Target, a DUF2241 domain-containing protein: MTSSLSLDHILANMELKPQGIYVFVALDEIPEGVEPFATVREYEGQTIVISEDRAIEAGLPTEKRFTRISLDVPSSLETIGITATIAQILASRSITCNSLAGFHRDHLFVQVDKADEALEILHDLKEQAKGWLPQ

Starting design, an 86-residue minibinder: SERKKVIEEMKRLFKEMKSEDPEVRAKASRELLEFIREALEKYEKLGVFSKKLRGIMLKAEFYLIQQGANIDEGIDKFIDFLDKLQ

Predicted complex (target, then binder):
């Protein structure tokens, strides 16, 4: 008998929190006083992820906007591909989902106009899994 | 009704996933995943599905992506939940 967490347990206990609007910006260098959410060093310079409000203050482009949704799942060495599976489910509904893997949790970036739909899908999945757990 | 047709097709395919023939199980799992995705795309915004049916379909989709035909323990539970919606 395996000792792994069931998928129902993982889904039922995942936490999804919308965290505001973010943009992705390509820069040569990060401006002084700007504290991005995330950075990616590339051959062309820096890609940064930054809140919309901070991008506006810094005069950065804000045309394509994403809602950041933090995704906490119960820790387990046997929890493989949860974020990827979520992205596939959203993609089958034409919802683009970029993700960033942090040390402590993943972050989903969903088009602002699709964010409520994405949250509703994931909440319904979570609620269904909760109904399957022993009480 | 379209809701009833969706429930009956999911049950049929879940039952085929219980086959002793691994080729039948693998084919049924692929067909079920495709059916769920097509049904959700076609009917979800038409209000055909109750919240409970949508939830079961999403959960089945998640499990099929994660485990493919290897969800043997869960198959009877999926069938039971679908029966309760009828």
């Amino acid at each position: 008998m395996t000792s792994s967490l069931s998928l129902d347990h993982i889904l039922a206990n995942m936490e999804l929190k919308p965290q505001g609007i973010y943009v992705f910006v390509a820069l040569d260098e990060i401006p002084e006083g700007v504290e991005p959410f995330a950075t990616v060093r590339e051959y062309e310079g820096q890609t940064i992820v930054i809140s919309e409000d901070r991008a506006i203050e810094a005069g950065l482009p804000t045309e394509k906007r994403f809602t950041r949704i933090s995704l906490d799942v119960p820790s387990s060495l046997e929890t493989i591909g949860i974020t990827a599976t979520i992205a596939q489910i959203l993609a089958s509904r034409s919802i683009t989902c970029n993700s960033l893997a942090g040390f402590h949790r993943d972050h989903l970036f969903v088009q602002v106009d699709k964010a409520d739909e994405a949250l509703e899908i994931l909440h319904d999945l979570k609620e269904q899994a909760k109904g399957w757990l022993p009480q | 009704s379209e809701r009833k047709k969706v429930i009956e097709e999911m049950k049929r395919l879940f039952k085929e996933m219980k086959s002793e023939d691994p080729e039948v199980r693998a084919k049924a799992s692929r067909e079920l995943l495709e059916f769920i995705r097509e049904a959700l795309e076609k009917y979800e915004k038409l209000g055909v599905f109750s919240k409970k049916l949508r939830g079961i379909m999403l959960k089945a989709e998640f499990y099929l992506i994660q485990q493919g035909a290897n969800i043997d323990e869960g198959i009877d539970k999926f069938i039971d939940f679908l029966d309760k919606l009828q």

The site was a helical face of the target, with a hydrophobic patch formed by Leu7, Leu11, Ile82, Ile89, Ile121 and Leu125. Around it lay the target's Trp132 and the charged Asp8, Arg93, Glu120 and Asp124. The binder laid helix 3 across this surface, with helix 2 reaching target Arg93 and helix 4 meeting target Trp132. Every structure and binding outcome here was computed rather than measured. Each round edited the best design so far, which I call the reference.

In round 1, Gly55Tyr and Gln67Ile were predicted to make the binder far less potent than the starting design. On helix 3, Gly55 had only grazed target Asp124 and Gln128. The tyrosine hydrogen-bonded to target Asp8 and pressed against Leu11, Leu125, Ala129 and Trp132, but the pose shifted. Binder position 67 lost target Leu7, and binder Leu58 and Lys59 also gave up contacts. The ring may have fitted only by displacing the helix.

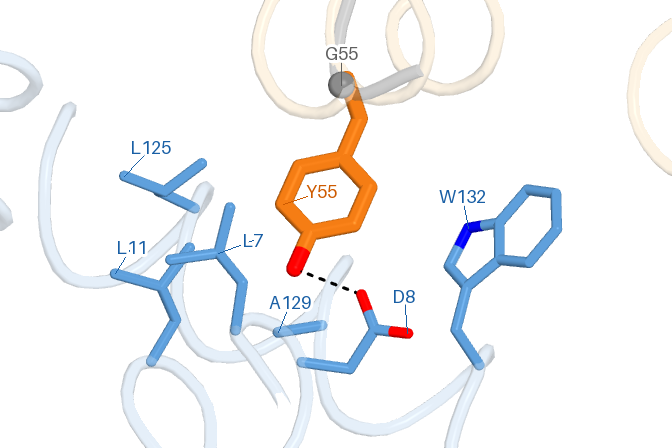
Gly55Tyr near target Asp8, Leu11 and Trp132, with the old binder laid onto the new pose, the old side chain gray, the new one orange and target residues blue. Here and below, any dashes link polar atoms that lie close in one sampled model; the text counts only contacts that most of the models share.

Round 2 tried Ile56Phe, Leu58Asp and Ile65Tyr, and the modelled interaction lost strength against the reference. Binder Phe56 reached target Trp132, while Tyr65 kept the isoleucine's partners, target Thr85 and Gln88. Binder position 58 traded target Ile121 for Ile89 and a salt bridge to Arg93. Placing a carboxylate against the hydrophobic patch plausibly cost more than the bridge returned.

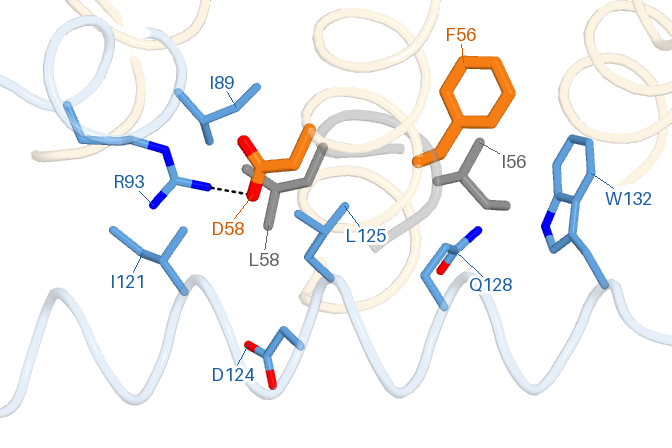
Leu58Asp and Ile56Phe with target Ile89, Arg93, Ile121 and Trp132.

Round 3 compared Arg37Gln plus Arg54Gln with the reference, and predicted binding was judged better. Binder position 37 stayed at the fringe, near target Ser92. Binder Arg54 had bridged to target Glu120 and Asp124 and touched Ile121, whereas Gln54 held nothing consistently. Meanwhile, binder Leu58 gained target Asp124 and Leu125, although Gln66 lost some of its contacts. Better seating of Leu58 may have outweighed the lost salt bridges. Both edits were carried forward.

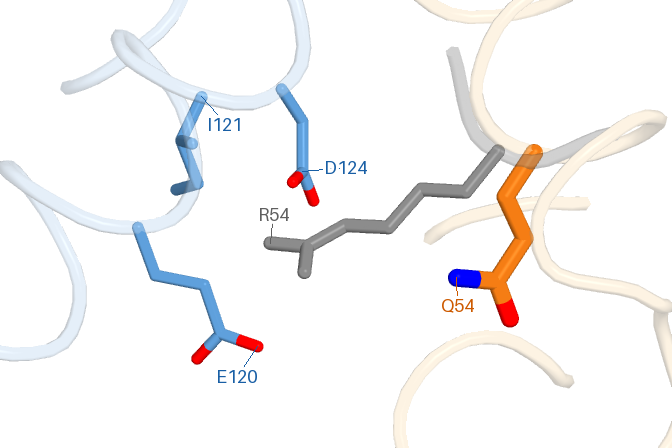
Arg54Gln with target Glu120, Ile121 and Asp124.

In round 4, Phe62Val and Gln66Met rendered the binder far less potent in the predictions. Binder Phe62 had sat among target Leu7, Leu11, Ile82, Thr85, Ile89 and Leu125, and valine no longer reached Leu7 or Ile82. Binder Met66 replaced a hydrogen bond to target Thr85 with nonpolar contact to Ile82 and Thr85. An underfilled pocket seems the likeliest cause, though the edits were not separated.

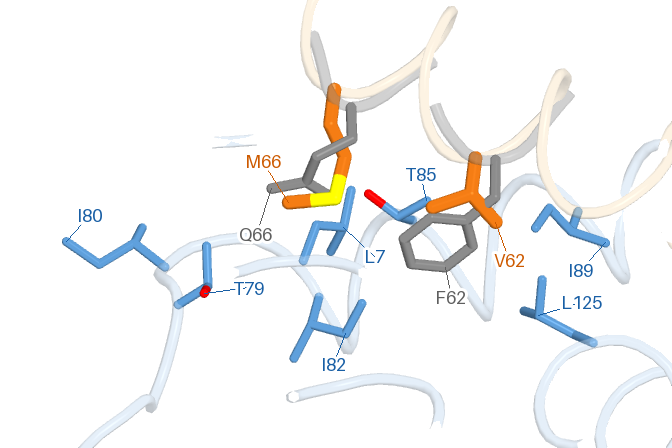
Phe62Val and Gln66Met with target Leu7, Ile82, Thr85 and Ile89.

With Phe78Ile and Phe81Leu in round 5, the computed interaction weakened against the reference. Both helix 4 positions still touched target Trp132, but binder Lys59 lost target Ala129 and binder Phe62 lost target Leu7. The smaller side chains may have supported helix 3 less well.

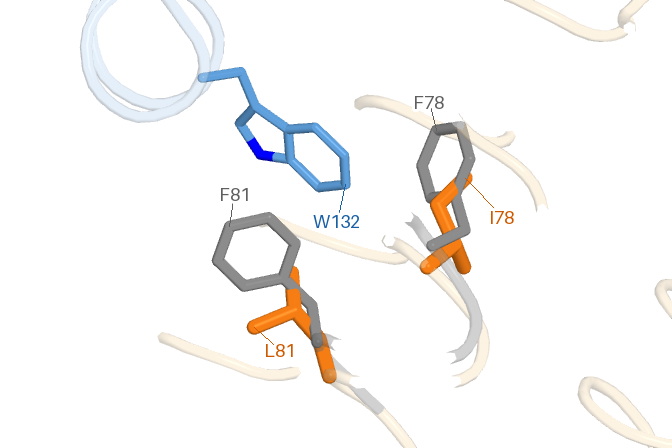
Phe78Ile and Phe81Leu beside target Trp132.

Round 6 brought Lys59Tyr and Gln66Ile, and modelled binding was judged better than the reference's. Binder Tyr59 replaced the salt bridge to target Asp8 with a hydrogen bond, kept Gln128, Ala129 and Trp132, and added Leu11. Binder Ile66 gave up the hydrogen bond to target Thr85 and nestled against Gly81, Ile82 and Thr85 as well as Leu7. Together they probably covered the hydrophobic patch more fully, and both were kept.

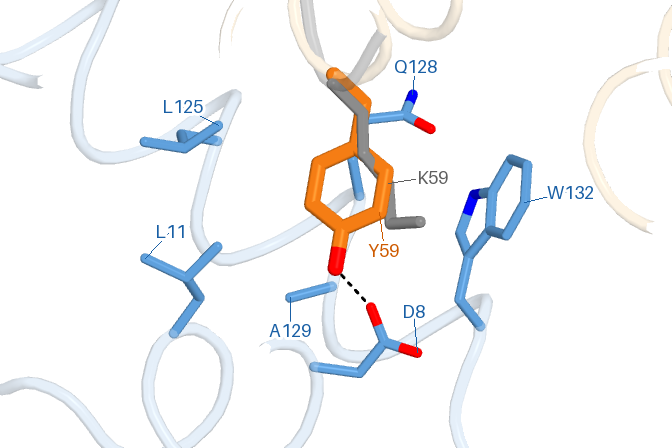
Lys59Tyr with target Asp8, Leu11, Gln128 and Trp132.

In round 7, Leu40Tyr and Phe62Met were expected to leave the binder far less potent than the reference. On helix 2, Tyr40 leaned on target Arg93, which the leucine had hardly reached. Binder Met62 kept most of the ring's partners but lost target Ile82, as did binder Ile66. A flexible chain may have been a poor substitute for a rigid, flat ring.

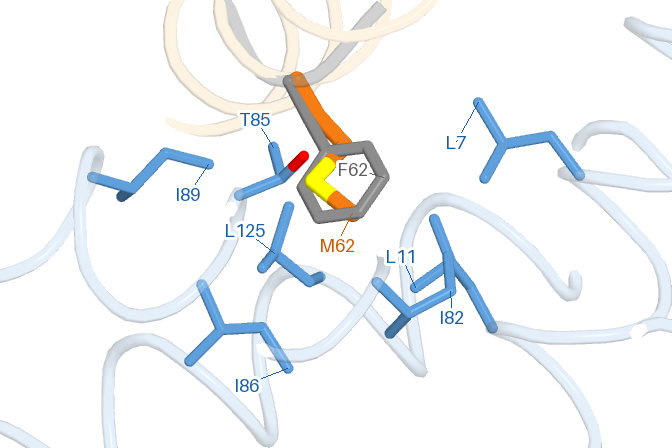
Phe62Met among target Leu7, Leu11, Ile82, Ile89 and Leu125.

Round 8 combined Ile56Ser, Tyr59Trp and Phe62Met, and the predicted interaction lost a great deal of strength. The binder could not be placed reliably, so there were no new contacts to read. Its Ile56 had been marginal, while Tyr59 and Phe62 had both covered target Leu11, so disturbing that pair was a plausible cause.

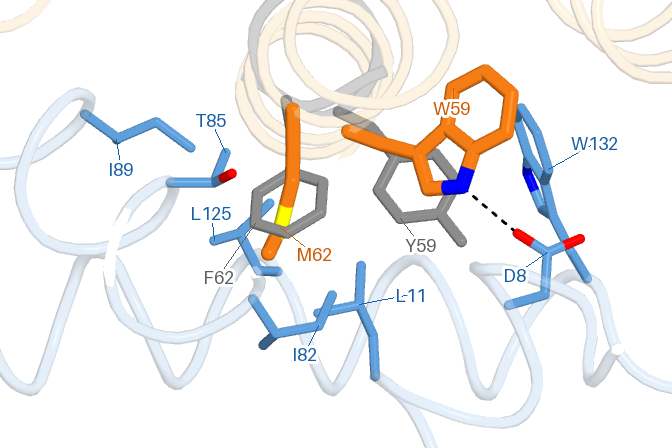
Phe62Met and Tyr59Trp with target Asp8, Leu11, Ile82 and Trp132.

Round 9 weighed Ile56Arg and Phe62Tyr against the reference, and computed binding came out far worse. Binder Arg56 gained a hydrogen bond to target Gln128 and contact with Trp132. However, binder Tyr62 lost target Ile82, and binder Ile66 lost target Thr85. The added hydroxyl may have suited this largely nonpolar pocket poorly.

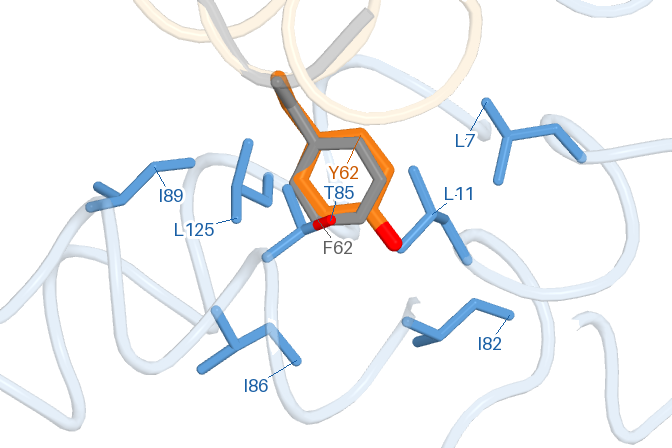
Phe62Tyr with target Leu11, Ile82, Thr85 and Ile89.

In round 10, Tyr63Lys, Lys77Arg and Phe81Glu were predicted to make the binder more potent. Binder Lys63 stayed against target Leu7 and turned a hydrogen bond to Asp8 into a salt bridge. Binder position 77 left its own bridge to Asp8 and hydrogen-bonded to the backbone of target Gly131, still touching Trp132. Binder position 81 had no lasting contact before or after. Elsewhere, binder Glu44 and Lys51 formed bridges to target Arg93 and Asp124, respectively. Better charge pairing around the rim may explain the gain, and all three edits entered the reference.

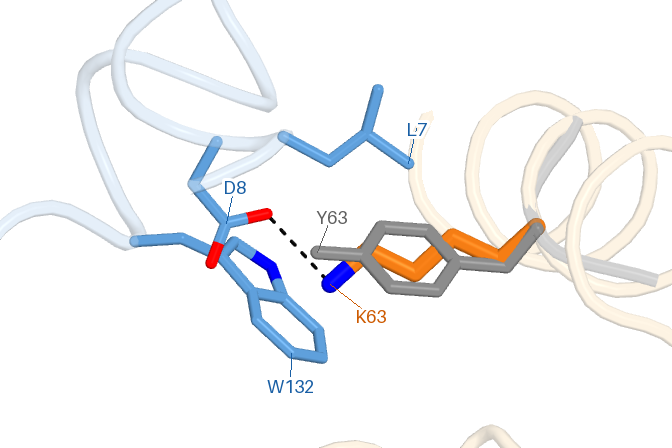
Tyr63Lys with target Leu7, Asp8 and Trp132.

Round 11 tried Leu53Met, Gln54Arg and Ile66Met, and the modelled interaction lost strength. Binder Met53 stayed off the target, and Met66 kept the isoleucine's partners. Binder Arg54 recovered its bridges to target Glu120 and Asp124, but binder Leu58 lost target Ile89 and Asp124, and binder Glu61 lost its hydrogen bond to target Ser92. As in round 3, arginine here seemed to compete with the seating of Leu58.

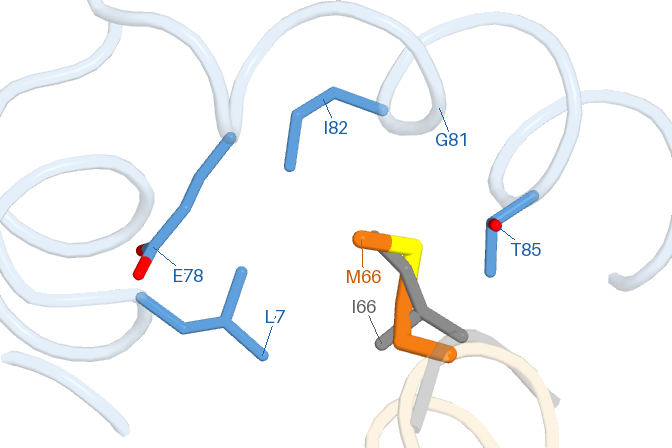
Ile66Met with target Leu7, Gly81, Ile82 and Thr85.

Round 12 set Tyr59Leu and Gln67Leu against the reference, and predicted binding was judged about equivalent. Binder Leu59 lost target Asp8 and Leu11 but picked up Leu125, while binder Leu67 extended from target Leu7 to Thr2 and Ser4. Binder Lys63 gained contacts as Leu58 and Ile66 shed some. Gains and losses may have cancelled, and neither edit was kept.

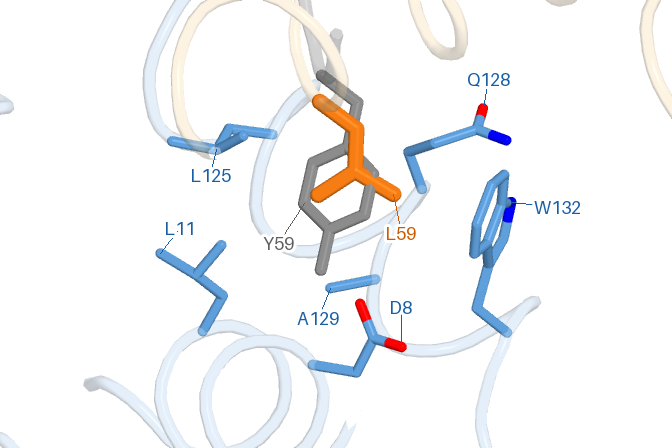
Tyr59Leu with target Asp8, Leu11, Leu125 and Trp132.

In round 13, Glu41Arg and Asp80Ala left the binder about equally potent in the predictions. These positions, on helices 2 and 4, did not engage the target before or after, which probably explains why their charges mattered so little. The reference stayed as it was.

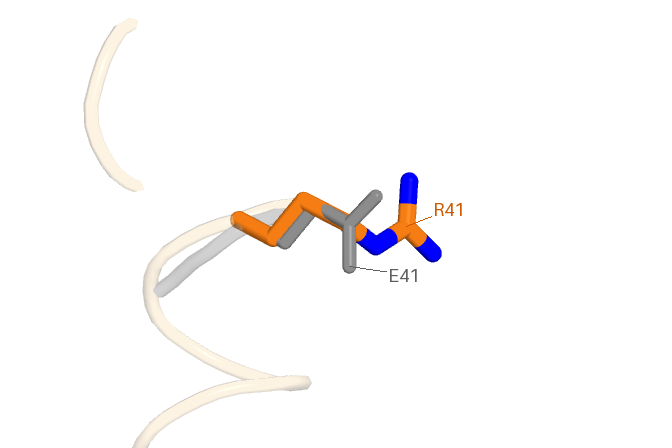
Glu41Arg, with no target residue close enough to be drawn.

With Lys52Glu and Phe62Tyr in round 14, the computed interaction weakened against the reference. Binder position 52 had no stable partner in either form. Binder Tyr62 hydrogen-bonded to the backbone of target Ile82 but lost the phenylalanine's nonpolar contact with that residue. This again suggested that the pocket preferred a plain ring, although the charge reversal could have contributed from a distance.

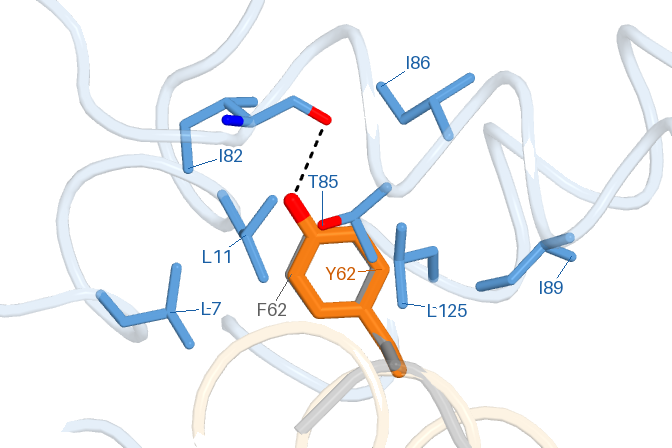
Phe62Tyr among target Leu7, Ile82, Ile86 and Leu125.

Round 15 assessed Glu44Arg, Ile56Leu and Phe62Asp, and modelled binding was judged far worse. No trustworthy arrangement of the complex emerged, so only the old contacts offer clues. Binder Asp62 would have put a charge in the hydrophobic pocket, and binder Arg44 would have faced target Arg93 with a like charge where a salt bridge had been.

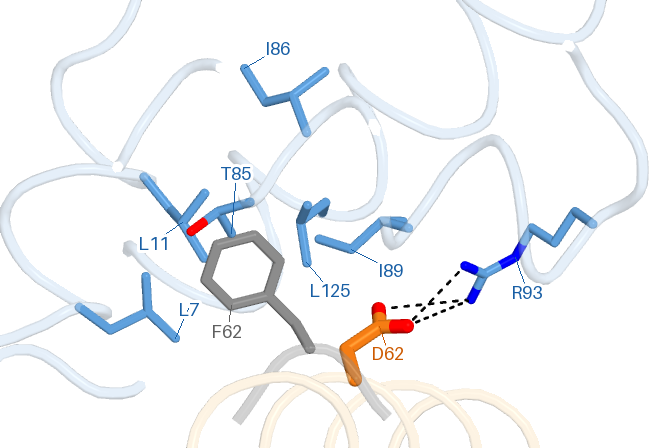
Phe62Asp with target Leu11, Ile89, Arg93 and Leu125.

In round 16, Glu44Ser, Tyr59Phe and Arg77Lys were predicted to render the binder less potent. Each removed a polar link, respectively the salt bridge to target Arg93, the hydrogen bond to target Asp8 and the hydrogen bond to the backbone of target Gly131. Binder Phe59 remained well surrounded, but Leu58 lost target Ile89, Asp124 and Leu125. Any of these losses could have mattered.

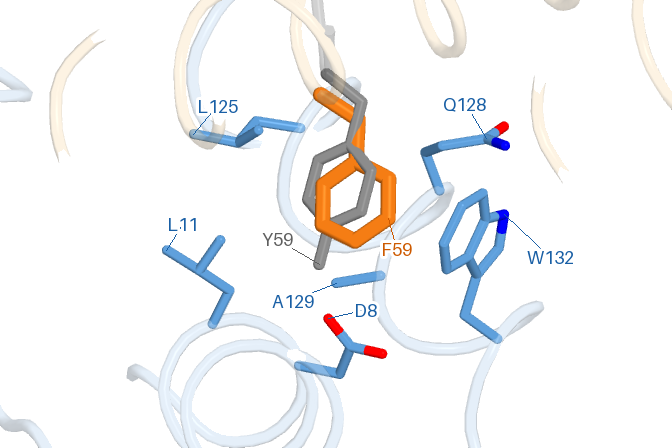
Tyr59Phe with target Asp8, Leu11, Ala129 and Trp132.

Round 17 tried Ile66Met and Ile75Val, and the modelled interaction roughly kept the strength of the reference. Binder Met66 met the same target residues as isoleucine had, Leu7, Gly81, Ile82 and Thr85, and binder position 75 stayed out of the interface. This suggested that methionine had not been the main problem in round 11. Neither edit was adopted.

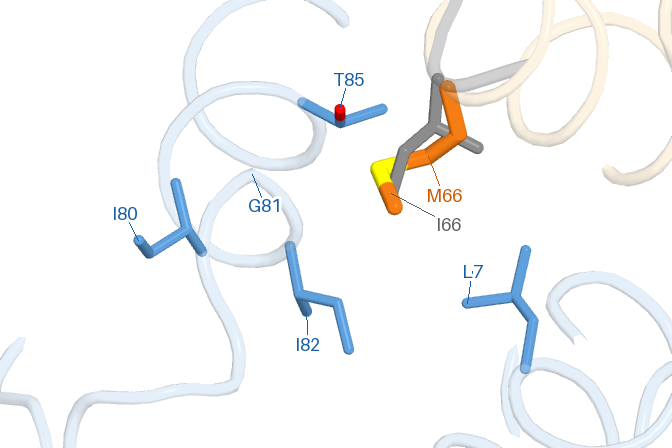
Ile66Met beside target Leu7, Ile80, Gly81, Ile82 and Thr85.

The best design overall came from round 10 and carried Arg37Gln, Arg54Gln, Lys59Tyr, Tyr63Lys, Gln66Ile, Lys77Arg and Phe81Glu. It was predicted to bind far better than the start, with a confidently modelled interface.

Final sequence: SERKKVIEEMKRLFKEMKSEDPEVRAKASRELLEFIQEALEKYEKLGVFSKKLQGIMLYAEFKLIIQGANIDEGIDRFIDELDKLQ

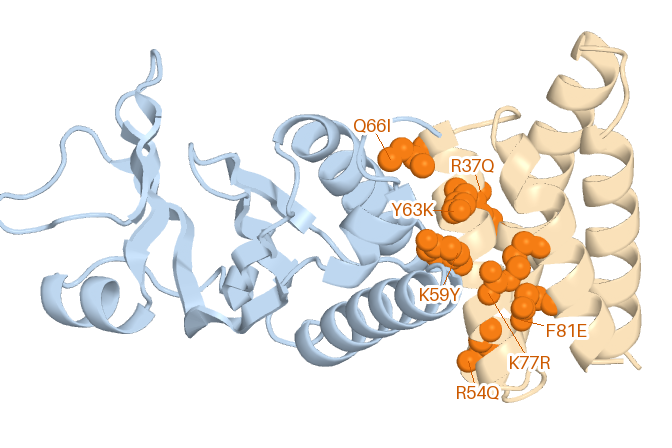
The whole final complex, with the target pale blue, the binder pale orange and side chains that differ from the start as orange spheres.

For this target, the predictions favored a hydrophobic face on binder helix 3, centred on Phe62 in the pocket lined by target Leu11, Ile82, Ile89 and Leu125. Around it, they favored Leu58, Ile65, a nonpolar isoleucine or methionine at 66, and Tyr59, which combined burial with a hydrogen bond, though leucine at 59 was tolerated alongside Leu67. At the rim, the favored design paired binder Lys63 with target Asp8, binder Glu44 and Glu61 with target Arg93, and binder Lys45 and Lys51 with the target's acidic stretch of Glu117, Glu120 and Asp124. Binder Arg77 and Phe78 lay against target Trp132.

Because edits always came in groups, advice on any single position remains an inference. Still, every variant that replaced binder Phe62 was predicted to bind worse, as were those with a bulky ring at 55, aspartate at 58, arginine restored at 54, or aliphatic residues at both 78 and 81. The predictions favored keeping the hydrophobic centre seated, and avoiding extra polar contacts that came at its expense.